# A minibinder against a Parasphingopyxis SH3 domain-containing protein

The target is an SH3 domain-containing protein from Parasphingopyxis, possibly just one domain of it: MMRISRLTPIAAAALPLFMATPAHADDGEEALEPFRECGTIAEGPARLACFDAALSGADAAQQARQERRRRRTVEDFGLSGIQIEERYERELRRSEERGGSAEDVADLAPPEPESVTSVITETFIDGTRRRVFLLENGQIWREGSNTTLRGRIRVGSTATVSRGGIGGYRLRIEGRTGFISVARIR

The starting binder has 69 residues: DDDDDDDDYYIDIEPLPDGDLELMLYVRDADDGDDDLLPRFMVVLEDPTYEEIRRVFREMREFARARRR

The site lies mostly on target strands. The binder's first strand pairs with the backbone of target Ile125, and its helix covers target Phe124, Leu134 and Ile140, with basic side chains reaching target Glu122. Binder loops meet target Arg186 on one flank and Arg152 and Arg154 on another.

All structures and binding effects here are computed, and only experiment could confirm them. Each mutant is made from the best design so far, the incumbent, and compared with it. Replaced residues are always the binder's.

## The helix and the Ile185–Arg186 flank

The first mutant combines Pro15 to Ala with Arg58 to Lys. Pro15 rests on target Ile185, and Arg58 forms a salt bridge with target Glu122. Carrying both, the binder is essentially unchanged in predicted binding, so the starting design stays. Ala15 still reaches Ile185, while Lys58 touches Glu122 without the bridge, which suggests that this particular ion pair is dispensable.

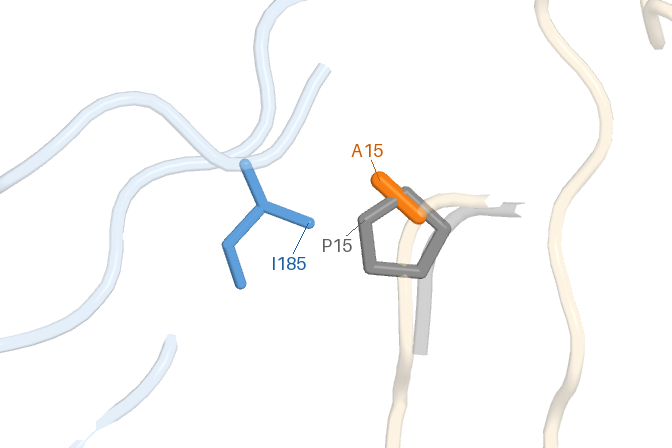
Pro15 to Ala beside target Ile185, with the old side chain gray, the new one orange and target residues blue. These views use one predicted model apiece and draw its polar contacts as dashes; a bond that most other predictions lack is treated as absent in the text.

Next is Ile53 to Met, at a helix position that contacts target Ile140. In the predictions this mutant far outperforms the incumbent and takes its place. Met53 reaches target Leu134 as well as Ile140, and the binder resettles, bringing its Phe57 onto Ile140 and its Ile13 onto target Val132. The longer, flexible side chain probably fits this hydrophobic patch better than branched isoleucine.

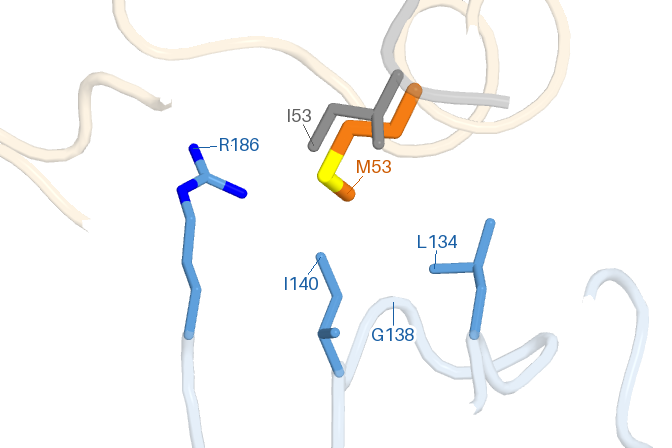
Ile53 to Met, with target Leu134, Gly138, Ile140 and Arg186.

Pro48 to Lys changes a loop residue that lies against target Arg186 and hydrogen-bonds to it through the backbone. It is worth a look because it severely impairs predicted binding, and it is dropped. No reliable pose emerges, so there are no new contacts to read. Losing proline's rigidity and placing a positive charge beside arginine are both plausible causes.

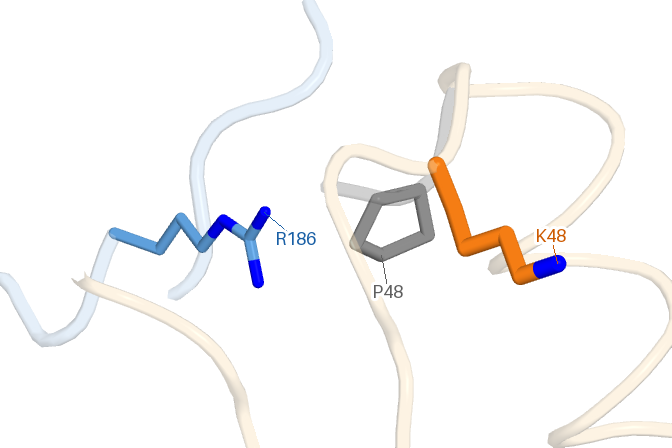
Pro48 to Lys, next to target Arg186.

## The N-terminal loop and first strand

Asp4 to Gly, Asp5 to Tyr and Arg55 to Ala come together. In the incumbent, Asp4 only grazes target Arg152, and the other two have no consistent partner. As far as predicted binding goes, the set is neutral and is not kept. The pose shifts, with Tyr5 lying against target Ile125, Arg131 and Arg152, Gly4 skimming target residues 123 to 125, and Ala55 making no lasting contact. The added packing brings no evident net gain.

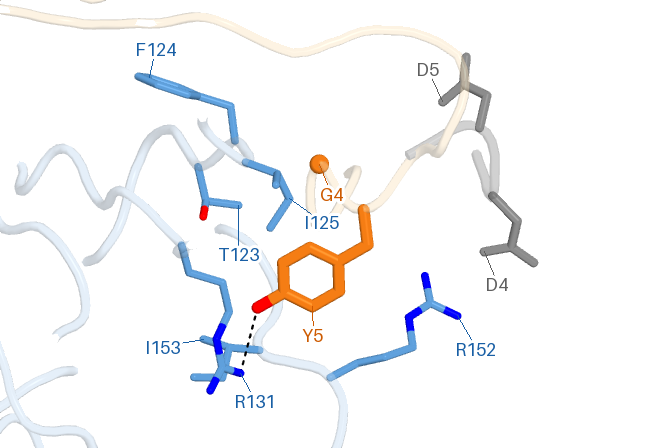
Asp5 to Tyr and Asp4 to Gly, with the old binder overlaid on the new pose, near target Thr123, Phe124, Ile125, Arg131 and Arg152.

Asp5 to Tyr returns with Tyr10 to Phe and Arg61 to Lys. Asp5 has no stable partner, Tyr10 covers target Ile125, Asp126 and Gly127, and Arg61 pairs with target Glu122. Carrying these three, the binder improves in predicted binding and becomes the incumbent. Tyr5 makes the same contacts as in the previous mutant, and Phe10 keeps Asp126 and Gly127. Lys61 retains the salt bridge and also hydrogen-bonds to the backbone of target Thr123. No replacement is isolated, and since Tyr5 also belonged to a neutral set, the credit remains open.

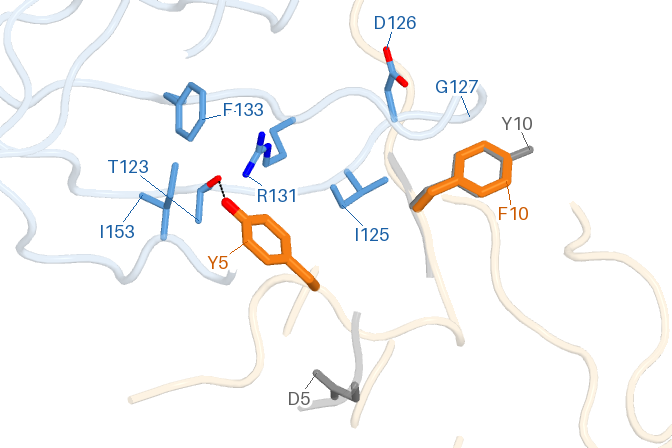
Tyr10 to Phe and Asp5 to Tyr, with target residues including Ile125, Asp126, Gly127 and Arg131.

Asp4 to Gly is now paired with Pro17 to Ala. Here Asp4 sits against target Thr123, while Pro17 has no regular contact. The pair outperforms the incumbent in the calculations and is carried forward. Gly4 and Ala17 themselves touch little or nothing, but the pose moves, and binder Asp2 packs against target Val155 with a backbone-to-backbone hydrogen bond. Glycine may free the loop to settle there, although Ala17 could contribute.

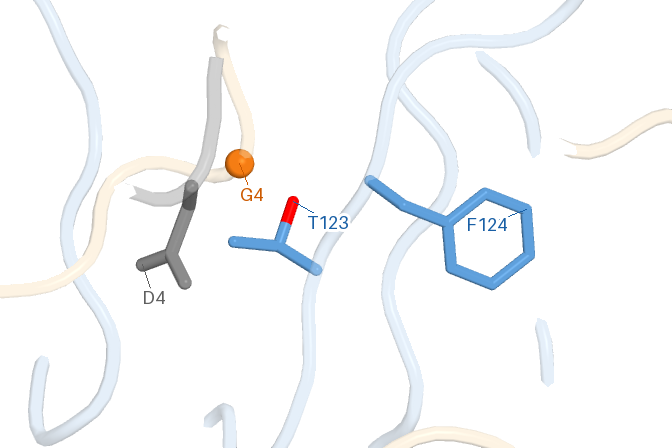
Asp4 to Gly near target Thr123 and Phe124, with the old binder overlaid on the new pose.

The next mutant has Asp2 to Glu, Gly19 to Val and Val43 to Leu. Asp2 holds target Val155, though close to the like charge of target Glu122. Gly19 makes a backbone hydrogen bond to target Arg186, and Val43 has no steady partner. The set deserves attention because it impairs predicted binding, and it is discarded. Val19 keeps its bond and Leu43 adds no contact, but Glu2 lets go of the target, and binder Ile13 leaves target Ile185 as the pose shifts. Either loss could matter.

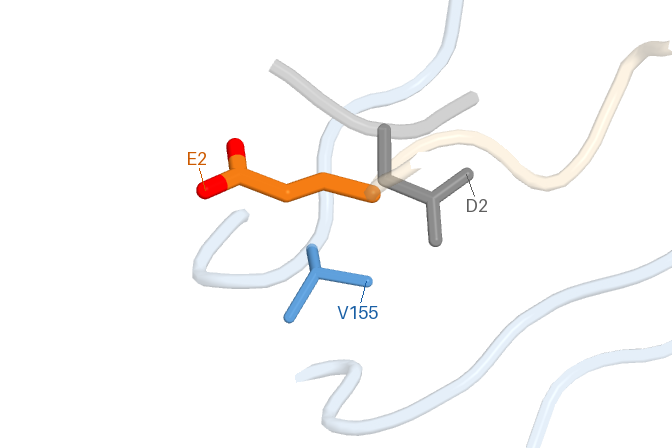
Asp2 to Glu near target Val155, with the old binder overlaid on the new pose.

## The binder's sheet

Pro15 to Tyr revisits the residue resting on target Ile185. For predicted binding it is strongly detrimental, and proline stays. Tyr15 lies against target Arg186 instead, the binder shifts, and its N-terminal loop loses contacts with target Arg154 and Val155. Since alanine was tolerated in the first mutant, the likely problem is bulk.

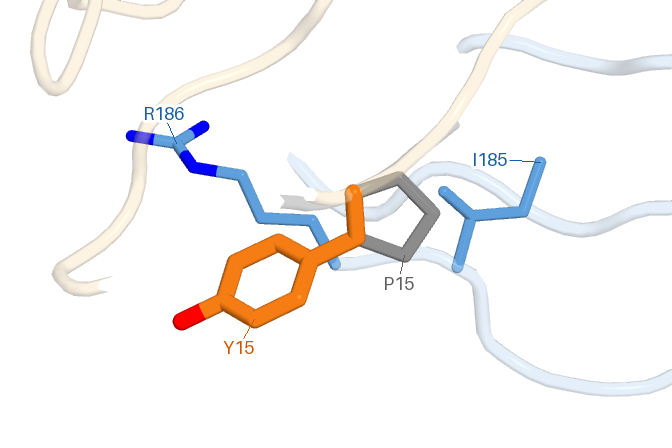
Pro15 to Tyr by target Ile185 and Arg186, with the old binder overlaid on the new pose.

Phe41 to Arg alters a third-strand residue that touches target Leu7. Carrying it, the binder is impaired in predicted binding, so the incumbent stands. Arg41 finds no stable partner, and in the shifted pose binder Ile13 loses target Ile185. A charged side chain is probably a poor substitute against leucine, and it may also disturb the binder's own packing.

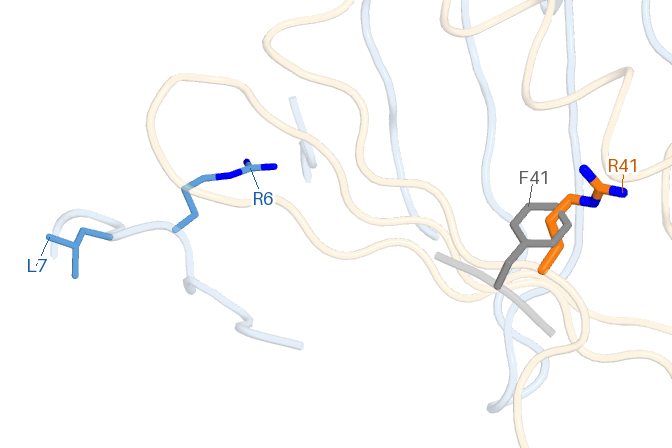
Phe41 to Arg, with target Arg6 and Leu7.

Asp12 to Gln changes a residue that hydrogen-bonds to the backbone of target Gly127 while sitting near the like charge of target Asp126. The mutant falls far below the incumbent in predicted binding and is rejected. The pose shifts, yet Gln12 keeps the hydrogen bond and removes the apparent repulsion. The contacts do not explain this loss.

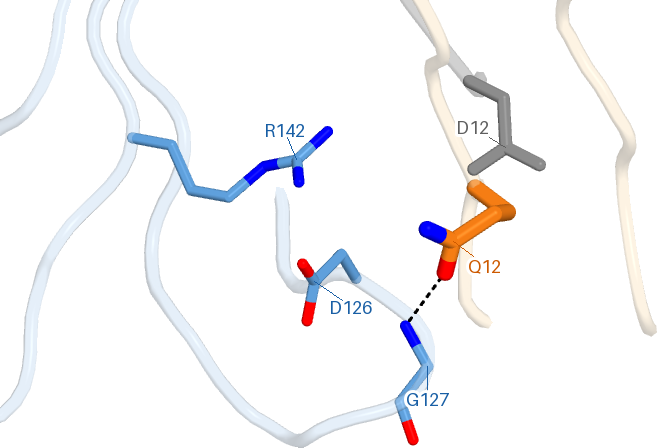
Asp12 to Gln, with target Asp126, Gly127 and Arg142.

## The start of the helix

Tyr50 to Asp comes with Phe63 to Thr. Tyr50 hydrogen-bonds to target Thr121 and packs against it and against target Leu134, Glu136 and Gly138, whereas Phe63 has no consistent contact. The pair is instructive because it sharply impairs predicted binding, and it is not kept. Asp50 only brushes target residues 136 to 138, Thr63 finds no partner, and binder Asp2 loses target Val155 as the pose changes. Exchanging a broad ring for a short acid near Glu136 is the likely cost, though Thr63 might unsettle the helix.

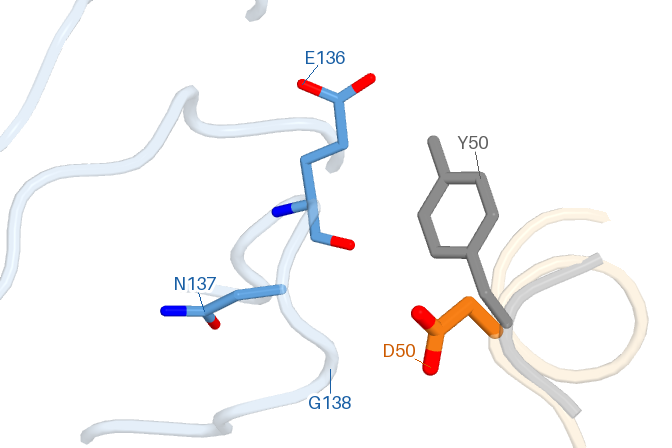
Tyr50 to Asp near target Glu136, Asn137 and Gly138, with the old binder overlaid on the new pose.

Tyr50 to Pro is combined with Gly19 to Asp and Lys61 to Met. The old residues hold, respectively, the target's Thr121–Leu134 patch, its Arg186, and its Glu122 and Thr123. As far as modelled binding goes, this set is highly detrimental and is dropped. Pro50 retains only target Gly138, and Met61 gives up the salt bridge and hydrogen bond. Asp19 keeps its backbone bond and gains salt bridges to target Arg87 and Arg90, which apparently cannot compensate. Blame cannot be assigned to any one replacement.

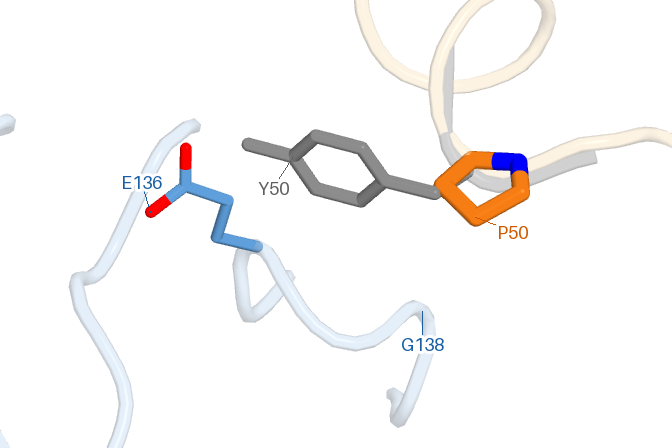
Tyr50 to Pro near target Glu136 and Gly138, with the old binder overlaid on the new pose.

Tyr50 to Glu alters the same patch contact, this time with Glu52 to Gln at a position without a steady partner. Carrying these, the binder is impaired in predicted binding, and the incumbent remains. Glu50 preserves the hydrogen bond to target Thr121 and reaches target Leu134, Glu136 and Gly138, while Gln52 grazes target Ala13. Binder Asp2 again loses target Val155. Glutamate's reach may explain why this loss is milder than with aspartate or proline, though the accompanying replacements differ.

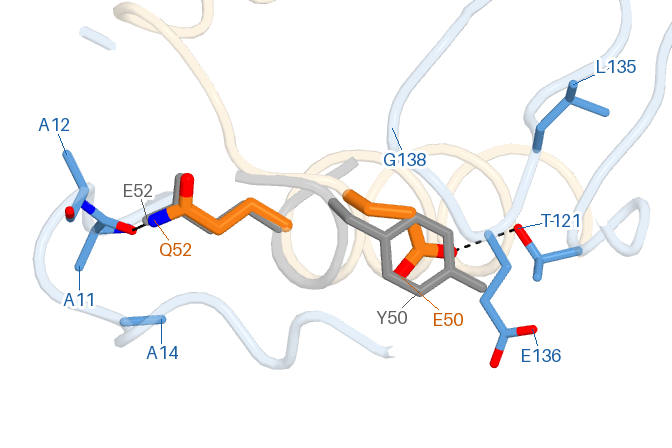
Tyr50 to Glu and Glu52 to Gln, with the old binder overlaid on the new pose, among target residues including Ala12, Thr121, Glu136 and Gly138.

## The outer strand positions

Ala17 to Pro, Glu22 to Arg and Val44 to Ile all change residues with no lasting target contact. The mutant roughly matches the incumbent in predicted binding and does not displace it. None of the new side chains engages the target steadily. Restoring Pro17 without evident cost hints that Gly4 mattered more in the earlier pair, but the other replacements leave this uncertain.

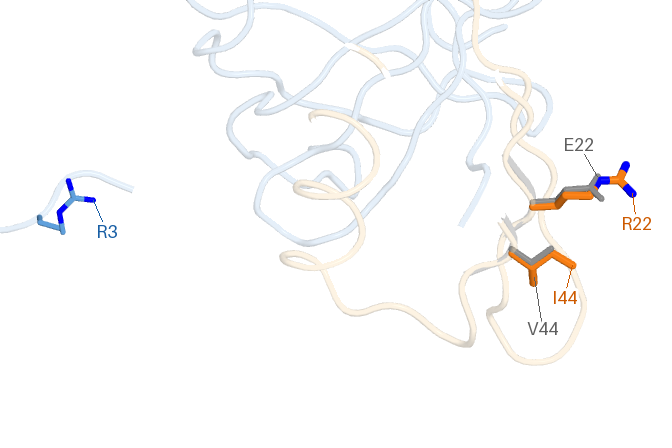
Val44 to Ile and Glu22 to Arg, with target Arg3.

Val44 to Ile is then made alone, again starting from a valine with no regular partner. It is informative because it hardly moves predicted binding, and valine stays. Ile44 now touches target Arg6 and makes a backbone-to-backbone hydrogen bond with target Leu7. These contacts were absent in the previous mutant and are probably incidental.

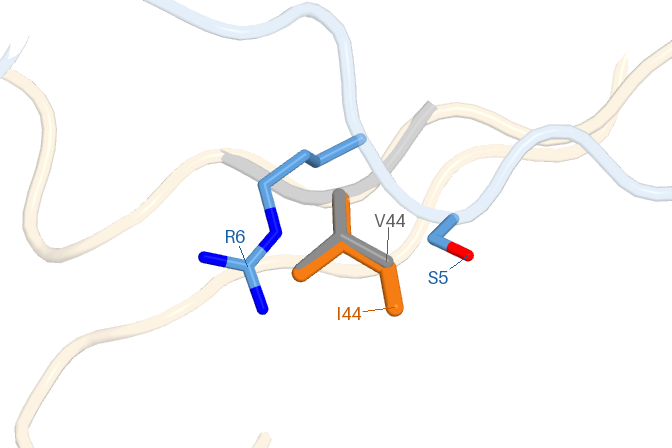
Val44 to Ile near target Ser5 and Arg6, with the old binder overlaid on the new pose.

## The whole interface

The best design carries Ile53 to Met, Asp5 to Tyr, Tyr10 to Phe, Arg61 to Lys, Asp4 to Gly and Pro17 to Ala. It is predicted to bind far better than the start, with a confidently modelled interface.

Its sequence is: DDDGYDDDYFIDIEPLADGDLELMLYVRDADDGDDDLLPRFMVVLEDPTYEEMRRVFREMKEFARARRR

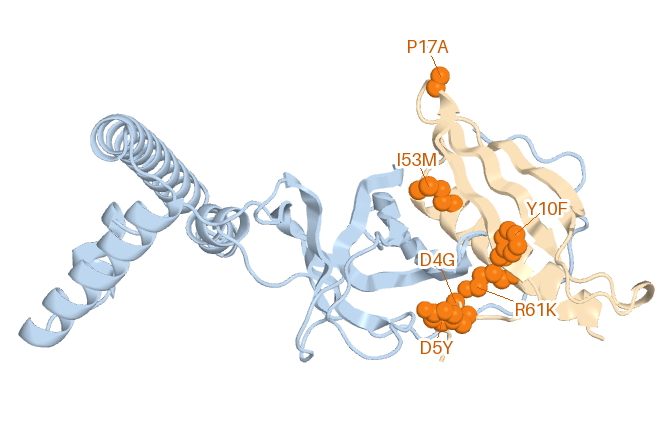
The final complex, with the target pale blue, the binder pale orange and side chains that differ from the start as orange spheres.

The predictions favor hydrophobic coverage of target Phe124, Leu134 and Ile140 by binder Ile13, Phe57 and especially Met53, the one replacement shown to help on its own. They favor Tyr50 beside target Thr121 and a basic residue at binder position 61 facing target Glu122, although both were varied only in combination.

On the flanks, the favored binder keeps a compact residue at 15 against target Ile185, Pro48 against target Arg186, Phe41 against target Leu7 and Asp12 by target Gly127. Its N-terminal loop, with Asp2, Gly4 and Tyr5, lies along target Arg152 to Val155, though those residues' separate contributions are unresolved. The predictions argue against bulk at binder position 15, lysine at 48, arginine at 41, glutamine at 12 and, less directly, an acid or proline at 50.